A minibinder for a Solirubrobacterales ATP-binding protein

The surface this binder covered had two main parts. On one side, the target's strands displayed a pair of phenylalanines among polar neighbours. On the other, its helices and loops offered a tyrosine, a tryptophan, a proline and several arginines. The target was an ATP-binding protein from Solirubrobacterales, or possibly one domain of it, and the binder had 94 residues and four helices.

Target sequence: MLDPDFDCPNGCDANGFLFDEVTRQAYPCSCREERLRRRAHGDMEASVGRYAPPRFQDLDWSSLPLSGIAERHTAAATHVRRFAERVGDNVRQGRGLWLLGNKGTGKTTLAYYVAQQARAAGLSVLTRNTTDLLNELRDSYKPDAQPTTRQIIDAVTHVELLHLEDVSVPRPNDWVLEQLYTIVNRRYEHNKAIVFTSDTPFGQALKPDALADHIGERTYSRLMQMVGDPILMTGQDYRLTVGA

Starting binder: SKLEELKEKLIEKEAKLIVKMLKKSGAEPMSEEEAKKIIREKIKDKEKILENVNNLIDLVQYGIPGIMSDDEIEDLIRLLIEMKYNIIDELKKQ

The predicted pose of the binder on its target:
């Protein structure tokens, strides 16, 4: 249903339609386009405060893991730190970050740090693994599903900061490509910020534009307009090198 | 009764849409008969019929990019709203 608080002068229903009692036919109200653009938001607000997993809570630059990431990836850490220092302004302007690199380089930790700072600044934040989000959408199609498809889409569209882990979807079908485009394009149009991570498989060269094969060219183009060049994080998995 | 006829039309339409959406999204499949069974139980109470129609309209609006064209979505929403008003009229007769 569209925004229930929208005051339509024609008296259309909650879906933006008028109904002719004589013909028993529905037809779109002239306000329907505007109501679709204003779609209700916020029913998922309780879930947008979802906390980081314990491994990524209370992140601080003076302690591990951030202090170790700052040593190994100083430029990336500096960039993220500067972004987070102005997180309110950055998020309000629809700016975001793309962290690209190998598993275990600290991309996820840095992304969670930005989310932590955004929450501390009073911003609404939604964090999702991309595959899990797509599965939530699939599950919402089942009869009696909670949360509803509307609730999920409204949350990912309107949350002030969307944090997506692992946006590189293997072998995407048309549905996957369309959902990713819908989410990213709506955020682009509403000037809503996104922070996301993507992996390069271990031992392979970084190819930022290879992401387009996994999310679609139009989605990639929109993301690049929102975040610009990726923050590159390459190197050996820190967790595997401890004690060596 | 006429209400029961409208309910069965709604169940049939919803079940077919759900099966199509699950298939195209790559979700675990559900048979049309399985979906109908769940929907019939969901709308067994009269109070739940309109709630179900409204939820189905929301599903069509928010859940089917990449499954149906924009024109097909608009036509389906219009049909569902017409069914909704027919159901409202029959419920008033109760």
């Amino acid at each position: 249903m569209l925004d229930p608080d929208f005051d339509c002068p024609n008296g259309c229903d909650a879906n933006g339609f008028l109904f002719d009692e004589v013909t028993r036919q529905a037809y779109p109200c002239s306000c329907r386009e505007e109501r679709l653009r204003r779609r209700a938001h916020g029913d998922m607000e309780a879930s947008v405060g979802r906390y980081a997993p314990p491994r990524f809570q209370d992140l601080d630059w003076s302690s591990l893991p951030l202090s170790g990431i700052a040593e190994r990836h100083t430029a990336a850490a500096t960039h993220v730190r500067r972004f987070a220092e102005r997180v309110g302004d950055n998020v309000r302007q629809g700016r975001g970050l793309w962290l690209l690199g190998n598993k275990g380089t600290g991309k996820t930790t840095l992304a969670y740090y930005v989310a932590q700072q955004a929450r501390a600044a009073g911003l609404s934040v939604l964090t999702r693994n991309t595959t899990d989000l797509l599965n939530e959408l699939r599950d919402s199609y089942k009869p009696d599903a909670q949360p509803t498809t509307r609730q999920i889409i409204d949350a990912v569209t309107h949350v002030e900061l969307l944090h997506l882990e692992d946006v590189s979807v293997p072998r995407p079908n048309d549905w996957v490509l369309e959902q990713l485009y819908t989410i990213v394009n709506r955020r682009y149009e509403h000037n809503k910020a996104i922070v996301f991570t993507s992996d390069t498989p271990f031992g392979q060269a970084l190819k930022p534009d290879a992401l387009a094969d996994h999310i679609g060219e139009r989605t990639y183009s929109r993301l690049m307009q929102m975040v610009g060049d990726p923050i590159l994080m390459t190197g050996q998995d820190y967790r595997l090198t401890v004690g060596a | 009764s006429k209400l029961e006829e409208l309910k069965e039309k709604l169940i049939e339409k919803e079940a077919k849409l759900i099966v199509k959406m699950l298939k195209k999204s790559g979700a675990e499949p559900m048979s049309e008969e399985e979906a109908k069974k769940i929907i019939r139980e969901k709308i067994k109470d009269k109070e739940k019929i309109l709630e179900n129609v409204n939820n189905l309209i929301d599903l069509v609006q928010y859940g089917i990019p990449g499954i149906m064209s924009d024109d097909e979505i608009e036509d389906l929403i219009r049909l569902l709203i017409e069914m909704k008003y027919n159901i409202i009229d029959e419920l008033k007769k109760q």

However reasonable they look, all structures and binding outcomes here were computed, not measured. Each round made substitutions in the binder and was compared with the best design so far.

Round 1. I81T and E82Q changed helix 4, where I81 lay against the target's N15, F17 and A26, and E82 touched its F19, Q25 and A26. The pair was predicted to bind better and was kept. T81 retained F17 and A26, while Q82 preserved a hydrogen bond to the A26 backbone and exchanged F19 for R24. Neutral polar groups may suit these strands, though neither substitution was tested alone.

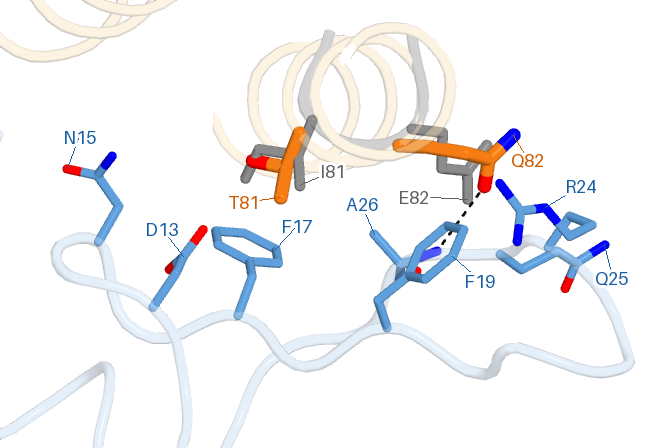
I81T and E82Q near target F17, F19, R24, Q25 and A26, with old side chains gray, new ones orange and target residues blue. Here and below, any dashes link polar atoms that lie close in one sampled model; the description keeps to bonds found in a majority of the models.

Round 2. G26D added an acid at a loop glycine that only grazed target R138. The design ranked lower and was dropped. D26 formed a hydrogen bond to target N173, but binder Q61 and E74 lost contacts elsewhere. The loop may have needed glycine's backbone freedom.

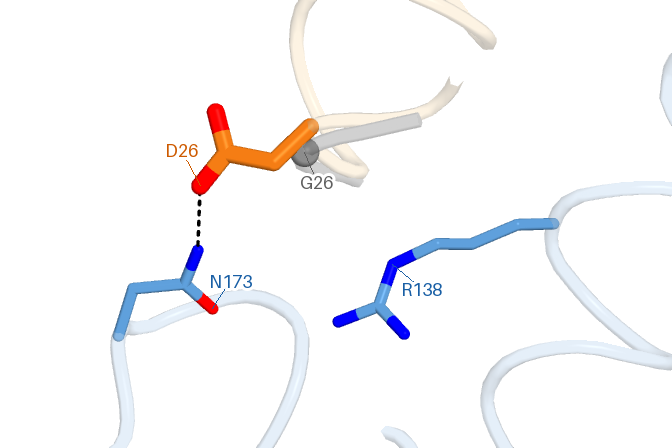
G26D with target R138 and N173.

Round 3. P65G replaced a loop proline whose backbone hydrogen-bonded to target Q179, and M83V changed a helix 4 residue without a lasting target contact. The pair came out far behind in the prediction and was discarded. The binder could not be placed reliably. Glycine could have loosened the loop, or valine could have weakened the helix.

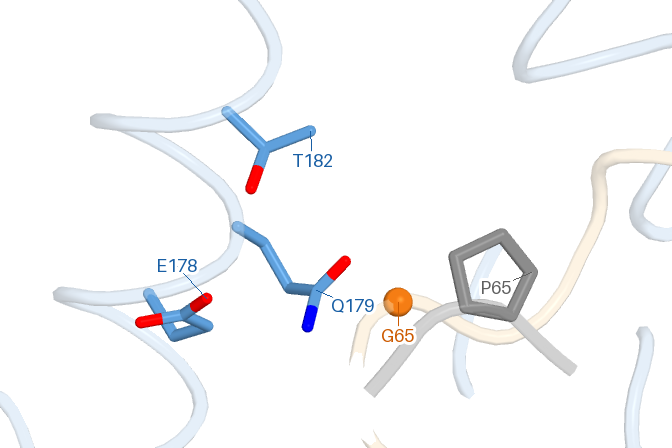
P65G with target E178, Q179 and T182.

Round 4. A27Q lengthened a loop residue resting on target R138. It was predicted to diminish binding greatly and was set aside. Q27 still touched R138 and added a hydrogen bond to target D139, while binder Y62 lost target I153. The longer side chain may have shifted how the binder sat.

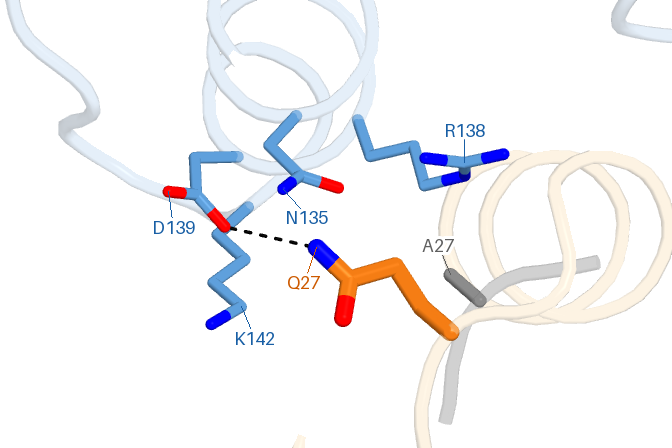
A27Q with target R138 and D139.

Round 5. I57F and L59R altered helix 3, where I57 brushed target N15 and L59 lay against target Y141. This variant ranked much lower and was not kept. F57 settled on N15, and R59 retained Y141 while hydrogen-bonding to the target's S140 backbone. Crowding a charge beside the tyrosine may have been costly, but the phenylalanine could also have been responsible.

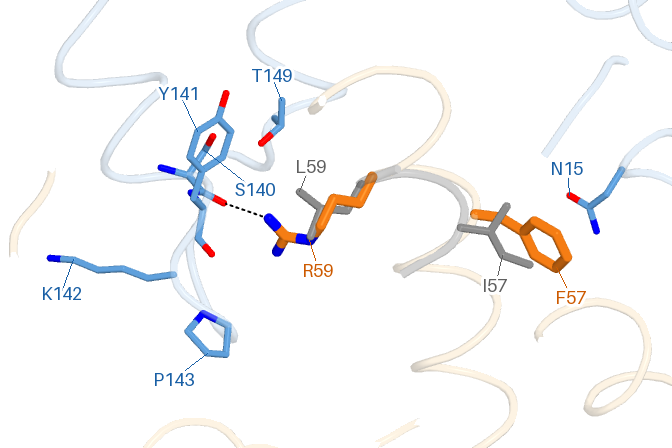
I57F and L59R with target N15, S140 and Y141.

Round 6. M21A shortened a helix 1 side chain that leaned on target Y141. Predicted to bind far worse, it was dropped. No dependable arrangement of the complex emerged. Alanine probably could not supply the nonpolar cover that methionine gave the ring.

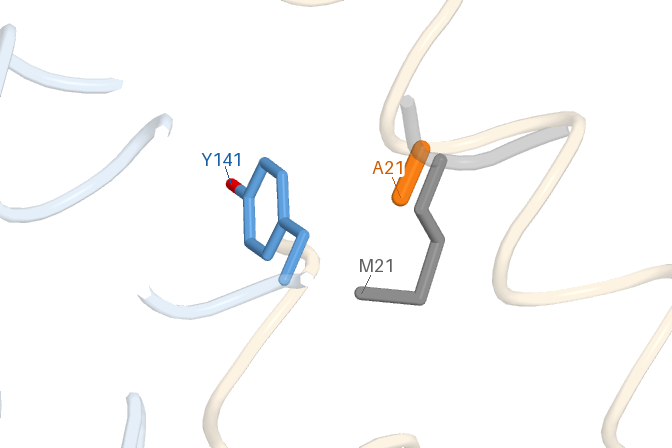
M21A with target Y141.

Round 7. K42M replaced a helix 2 lysine that touched target D144 and formed a salt bridge with it. The substitution came out ahead in the prediction and was carried forward. M42 stayed against D144 and also reached target P143. Nonpolar contact with the proline ring was apparently worth more than the charge pair, which water may have weakened.

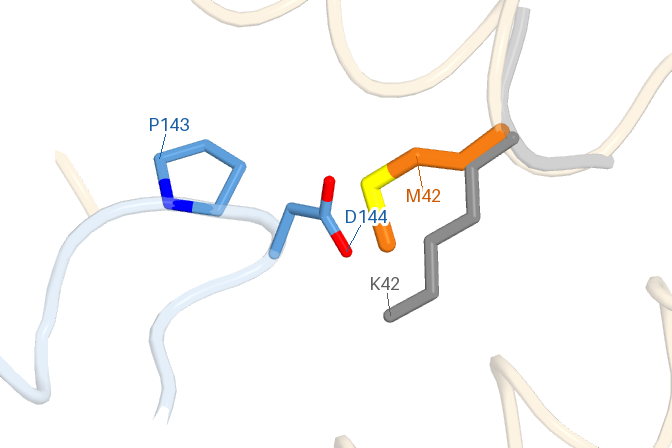
K42M with target P143 and D144.

Round 8. Q61E charged a helix 3 glutamine that touched target L2 and hydrogen-bonded to target N15. The result ranked lower and was left behind. E61 gave up both contacts for a salt bridge with target R39. A neutral amide, able to donate as well as accept hydrogen bonds, seemed the better match.

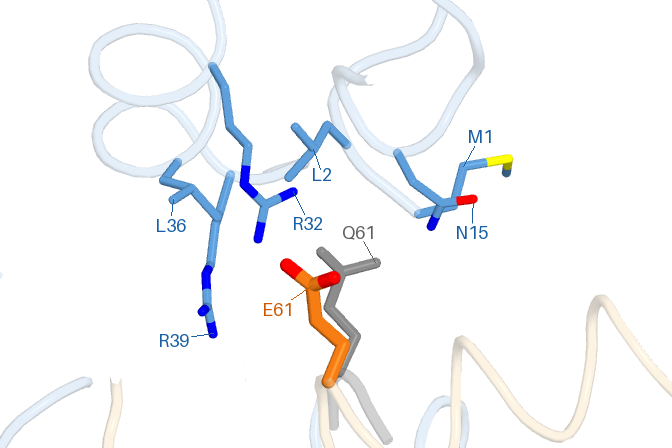
Q61E with target L2, N15 and R39.

Round 9. D58H replaced a helix 3 aspartate that paired with target R150 and hydrogen-bonded to the target's M1 backbone. Predicted binding was much worse, so D58 stayed. H58 merely rested against M1. The bulkier, largely neutral ring probably could not stand in for a carboxylate serving both partners.

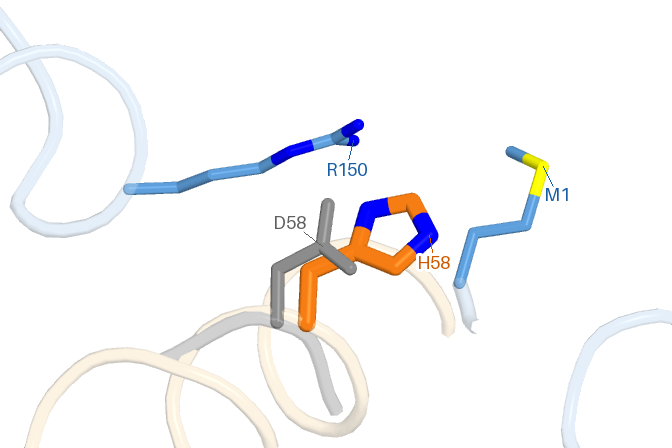
D58H with target M1 and R150.

Round 10. I18M changed a helix 1 residue in contact with target P143. It ranked far lower and was discarded. M18 still met the proline, but binder M30 lost it and binder L22 lost target Y141. The branched isoleucine may have organized its neighbours in a way that flexible methionine could not.

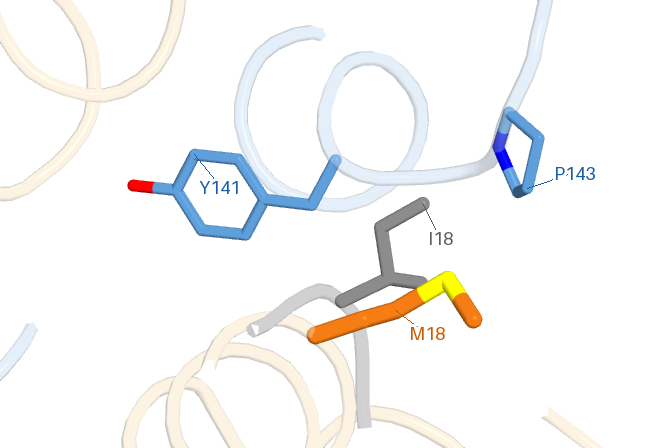
I18M with target Y141 and P143.

Round 11. S25R and E74P were made together. In helix 1, S25 nestled among the target's R138, Y141 and W175, with a backbone hydrogen bond to R138, while E74 in helix 4 formed a salt bridge with target R32. The pair was predicted to diminish binding sharply and was dropped. The binder's position became uncertain. Arginine may have overfilled the serine's niche, while proline removed an acid and could have distorted helix 4.

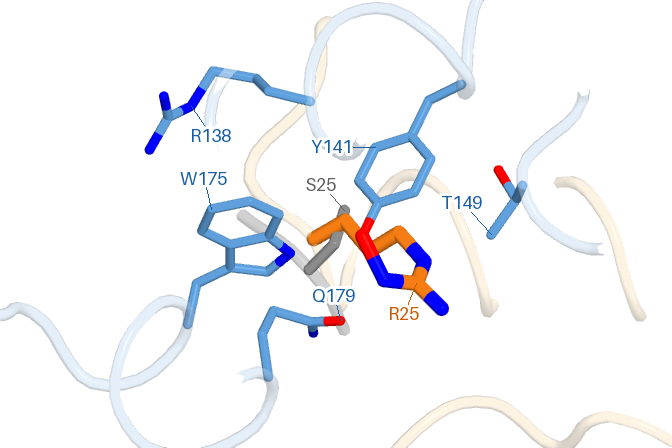
S25R with target R138, Y141 and W175.

Round 12. Q61E returned, at the glutamine contacting target L2 and N15, together with Y85F, at a helix 4 tyrosine lying on target F19. The combination came out behind in the prediction and was not kept. E61 again paired with target R39, and F85 touched target D13 and F19. Since Q61E had ranked lower alone, it may explain this result too.

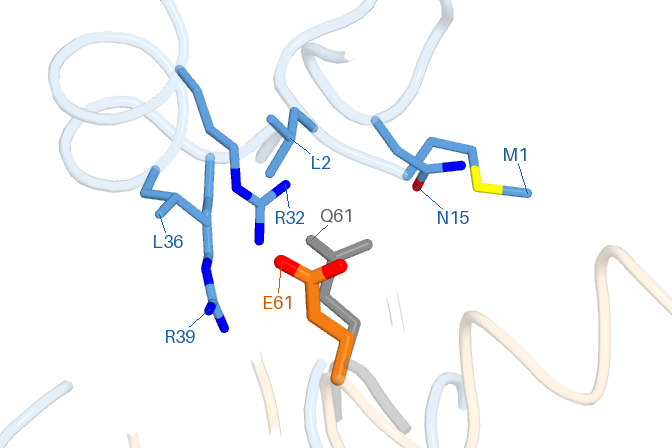
Q61E with target L2, N15 and R39.

Round 13. I77T put a smaller, polar residue where helix 4 met target F17. It was predicted to bind worse, and the isoleucine was retained. T77 still touched F17, but presumably gave the ring less nonpolar surface.

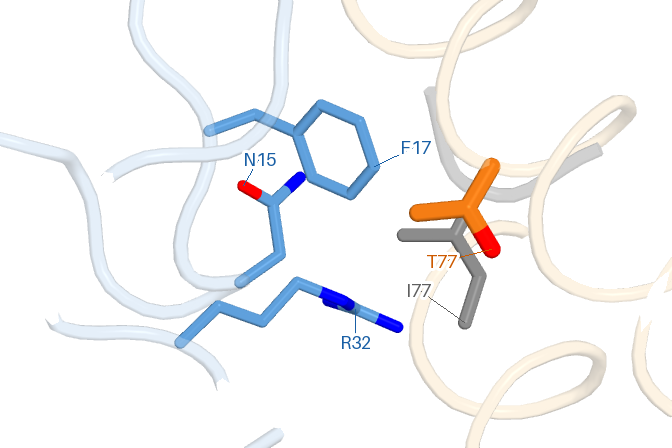
I77T with target F17.

Round 14. Y62Q removed a helix 3 ring that lay against target R150 and I153. This design ranked lower and was set aside. Q62 kept both contacts and gained a backbone hydrogen bond to target R186, but binder L59 and G63 lost their contacts with target Y141. The broad ring may have helped seat the helix.

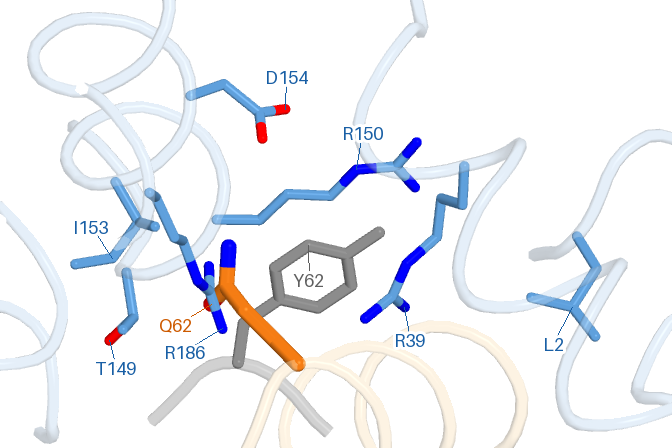
Y62Q with target R150, I153 and R186.

Round 15. G63F added a ring to a helix 3 glycine whose backbone hydrogen-bonded to target Y141. The substitution was predicted to diminish binding and was dropped. F63 reached target T149 and I153, but the hydrogen bond disappeared, as did the contact between binder Y62 and target R150. The added bulk probably displaced its neighbours.

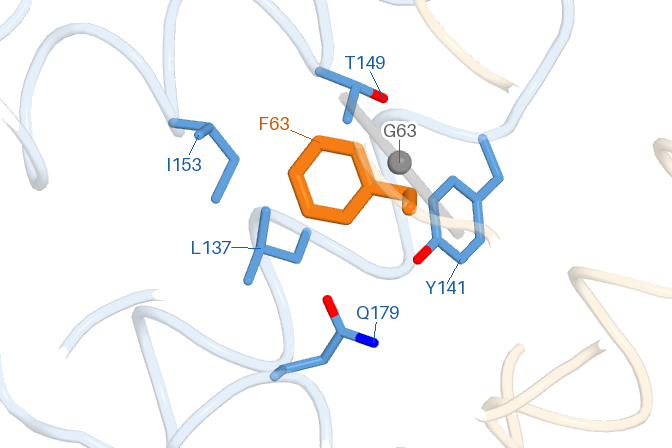
G63F with target Y141, T149 and I153.

Round 16. L22K and G66R introduced positive charges at a helix 1 leucine touching target Y141 and a loop glycine skimming target E178. The variant fell far behind in the prediction and was discarded. K22 still met Y141, R66 found no lasting partner, and binder P65 and I67 lost target Q179 and W175, respectively. A rearranged loop was a plausible cause, although the lysine may have contributed.

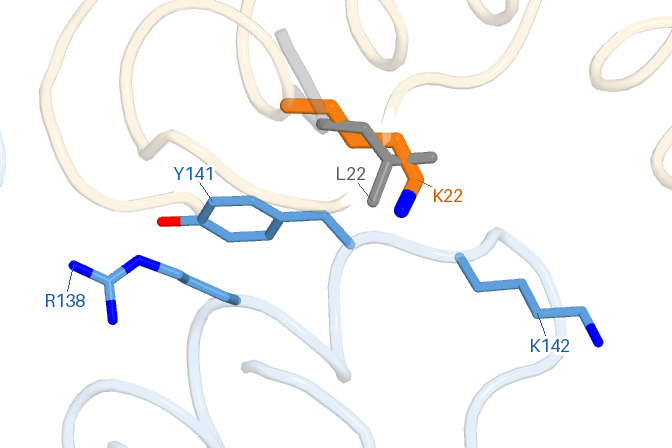
L22K with target R138, Y141 and K142.

Round 17. M30A trimmed a loop methionine that rested on target P143. It ranked much lower and was not carried forward. A30 made no persistent target contact, probably leaving a gap in the nonpolar cluster around the proline.

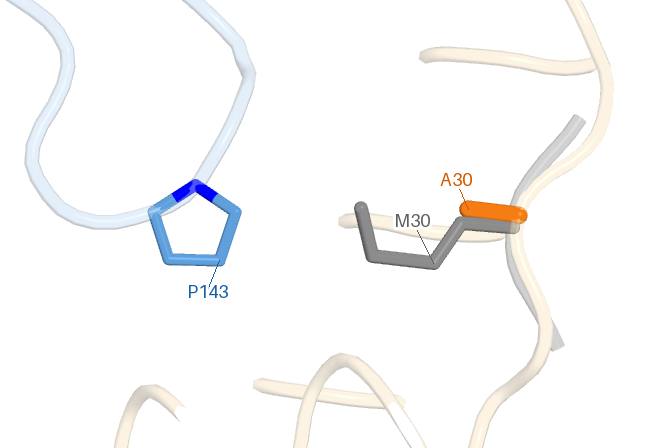
M30A with target P143.

Round 18. I64G removed a helix 3 side chain that had no consistent contact with the target. It was predicted to boost binding and was kept. G64 made no steady contact either. Binder Q61 moved its hydrogen bond from target N15 to R32, and binder G63 lost its bond to target Y141. These changes did not explain the gain, though glycine may have eased the turn out of the helix.

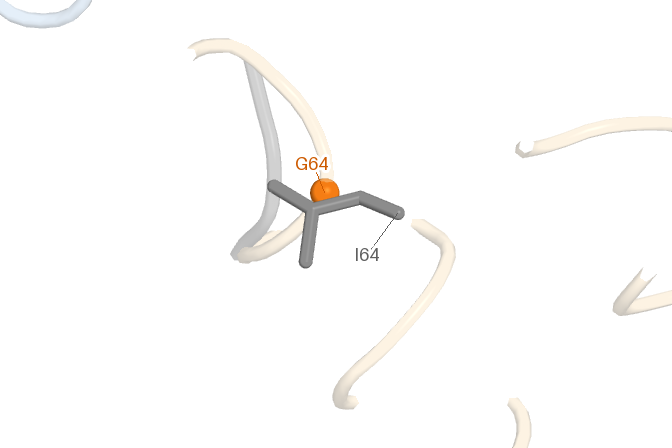
I64G, with no target residue near enough to be drawn.

The best design overall combined K42M, I64G, I81T and E82Q. It was predicted to bind far better than the starting design, and its interface was modelled with confidence.

Final binder: SKLEELKEKLIEKEAKLIVKMLKKSGAEPMSEEEAKKIIREMIKDKEKILENVNNLIDLVQYGGPGIMSDDEIEDLIRLLTQMKYNIIDELKKQ

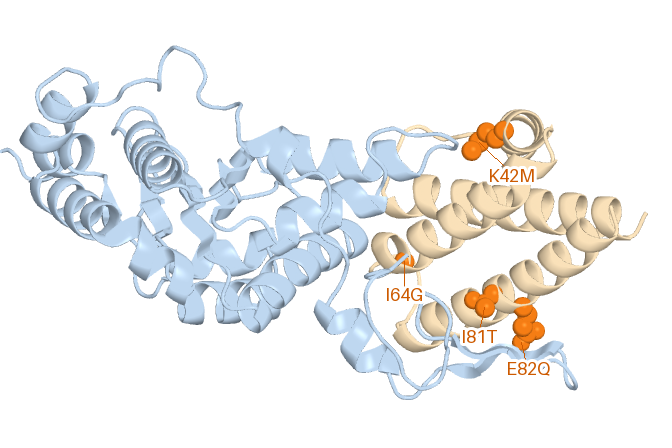
The whole final complex, with the target pale blue, the binder pale orange and side chains that differ from the start as orange spheres.

Against this target, the predictions favored nonpolar cover for its P143 and Y141. The binder's I18, M30, I38 and M42 surrounded the proline, while its M21 and L59 met the tyrosine. Near target R138 they favored the small binder residues S25, G26 and A27, although S25 was only changed as part of a pair. Along helix 3 they favored an acid at 58 near target R150, a neutral amide at 61, an aromatic ring at 62, and glycines at 63 and 64. The binder's P65 and I67 then contacted target Q179 and W175.

Over the target's strands, the preferred binder placed nonpolar I77 on F17, the polar pair T81 and Q82 at A26, and Y85 on F19. Its E74 and D89 formed salt bridges with target R32 and R24, though neither was tested alone. The predictions argued against shortening binder M21 or M30, unbranching I18, and enlarging positions 26, 27 or 63. They also gave little reason to pursue a new hydrogen bond or salt bridge at the expense of the existing fit.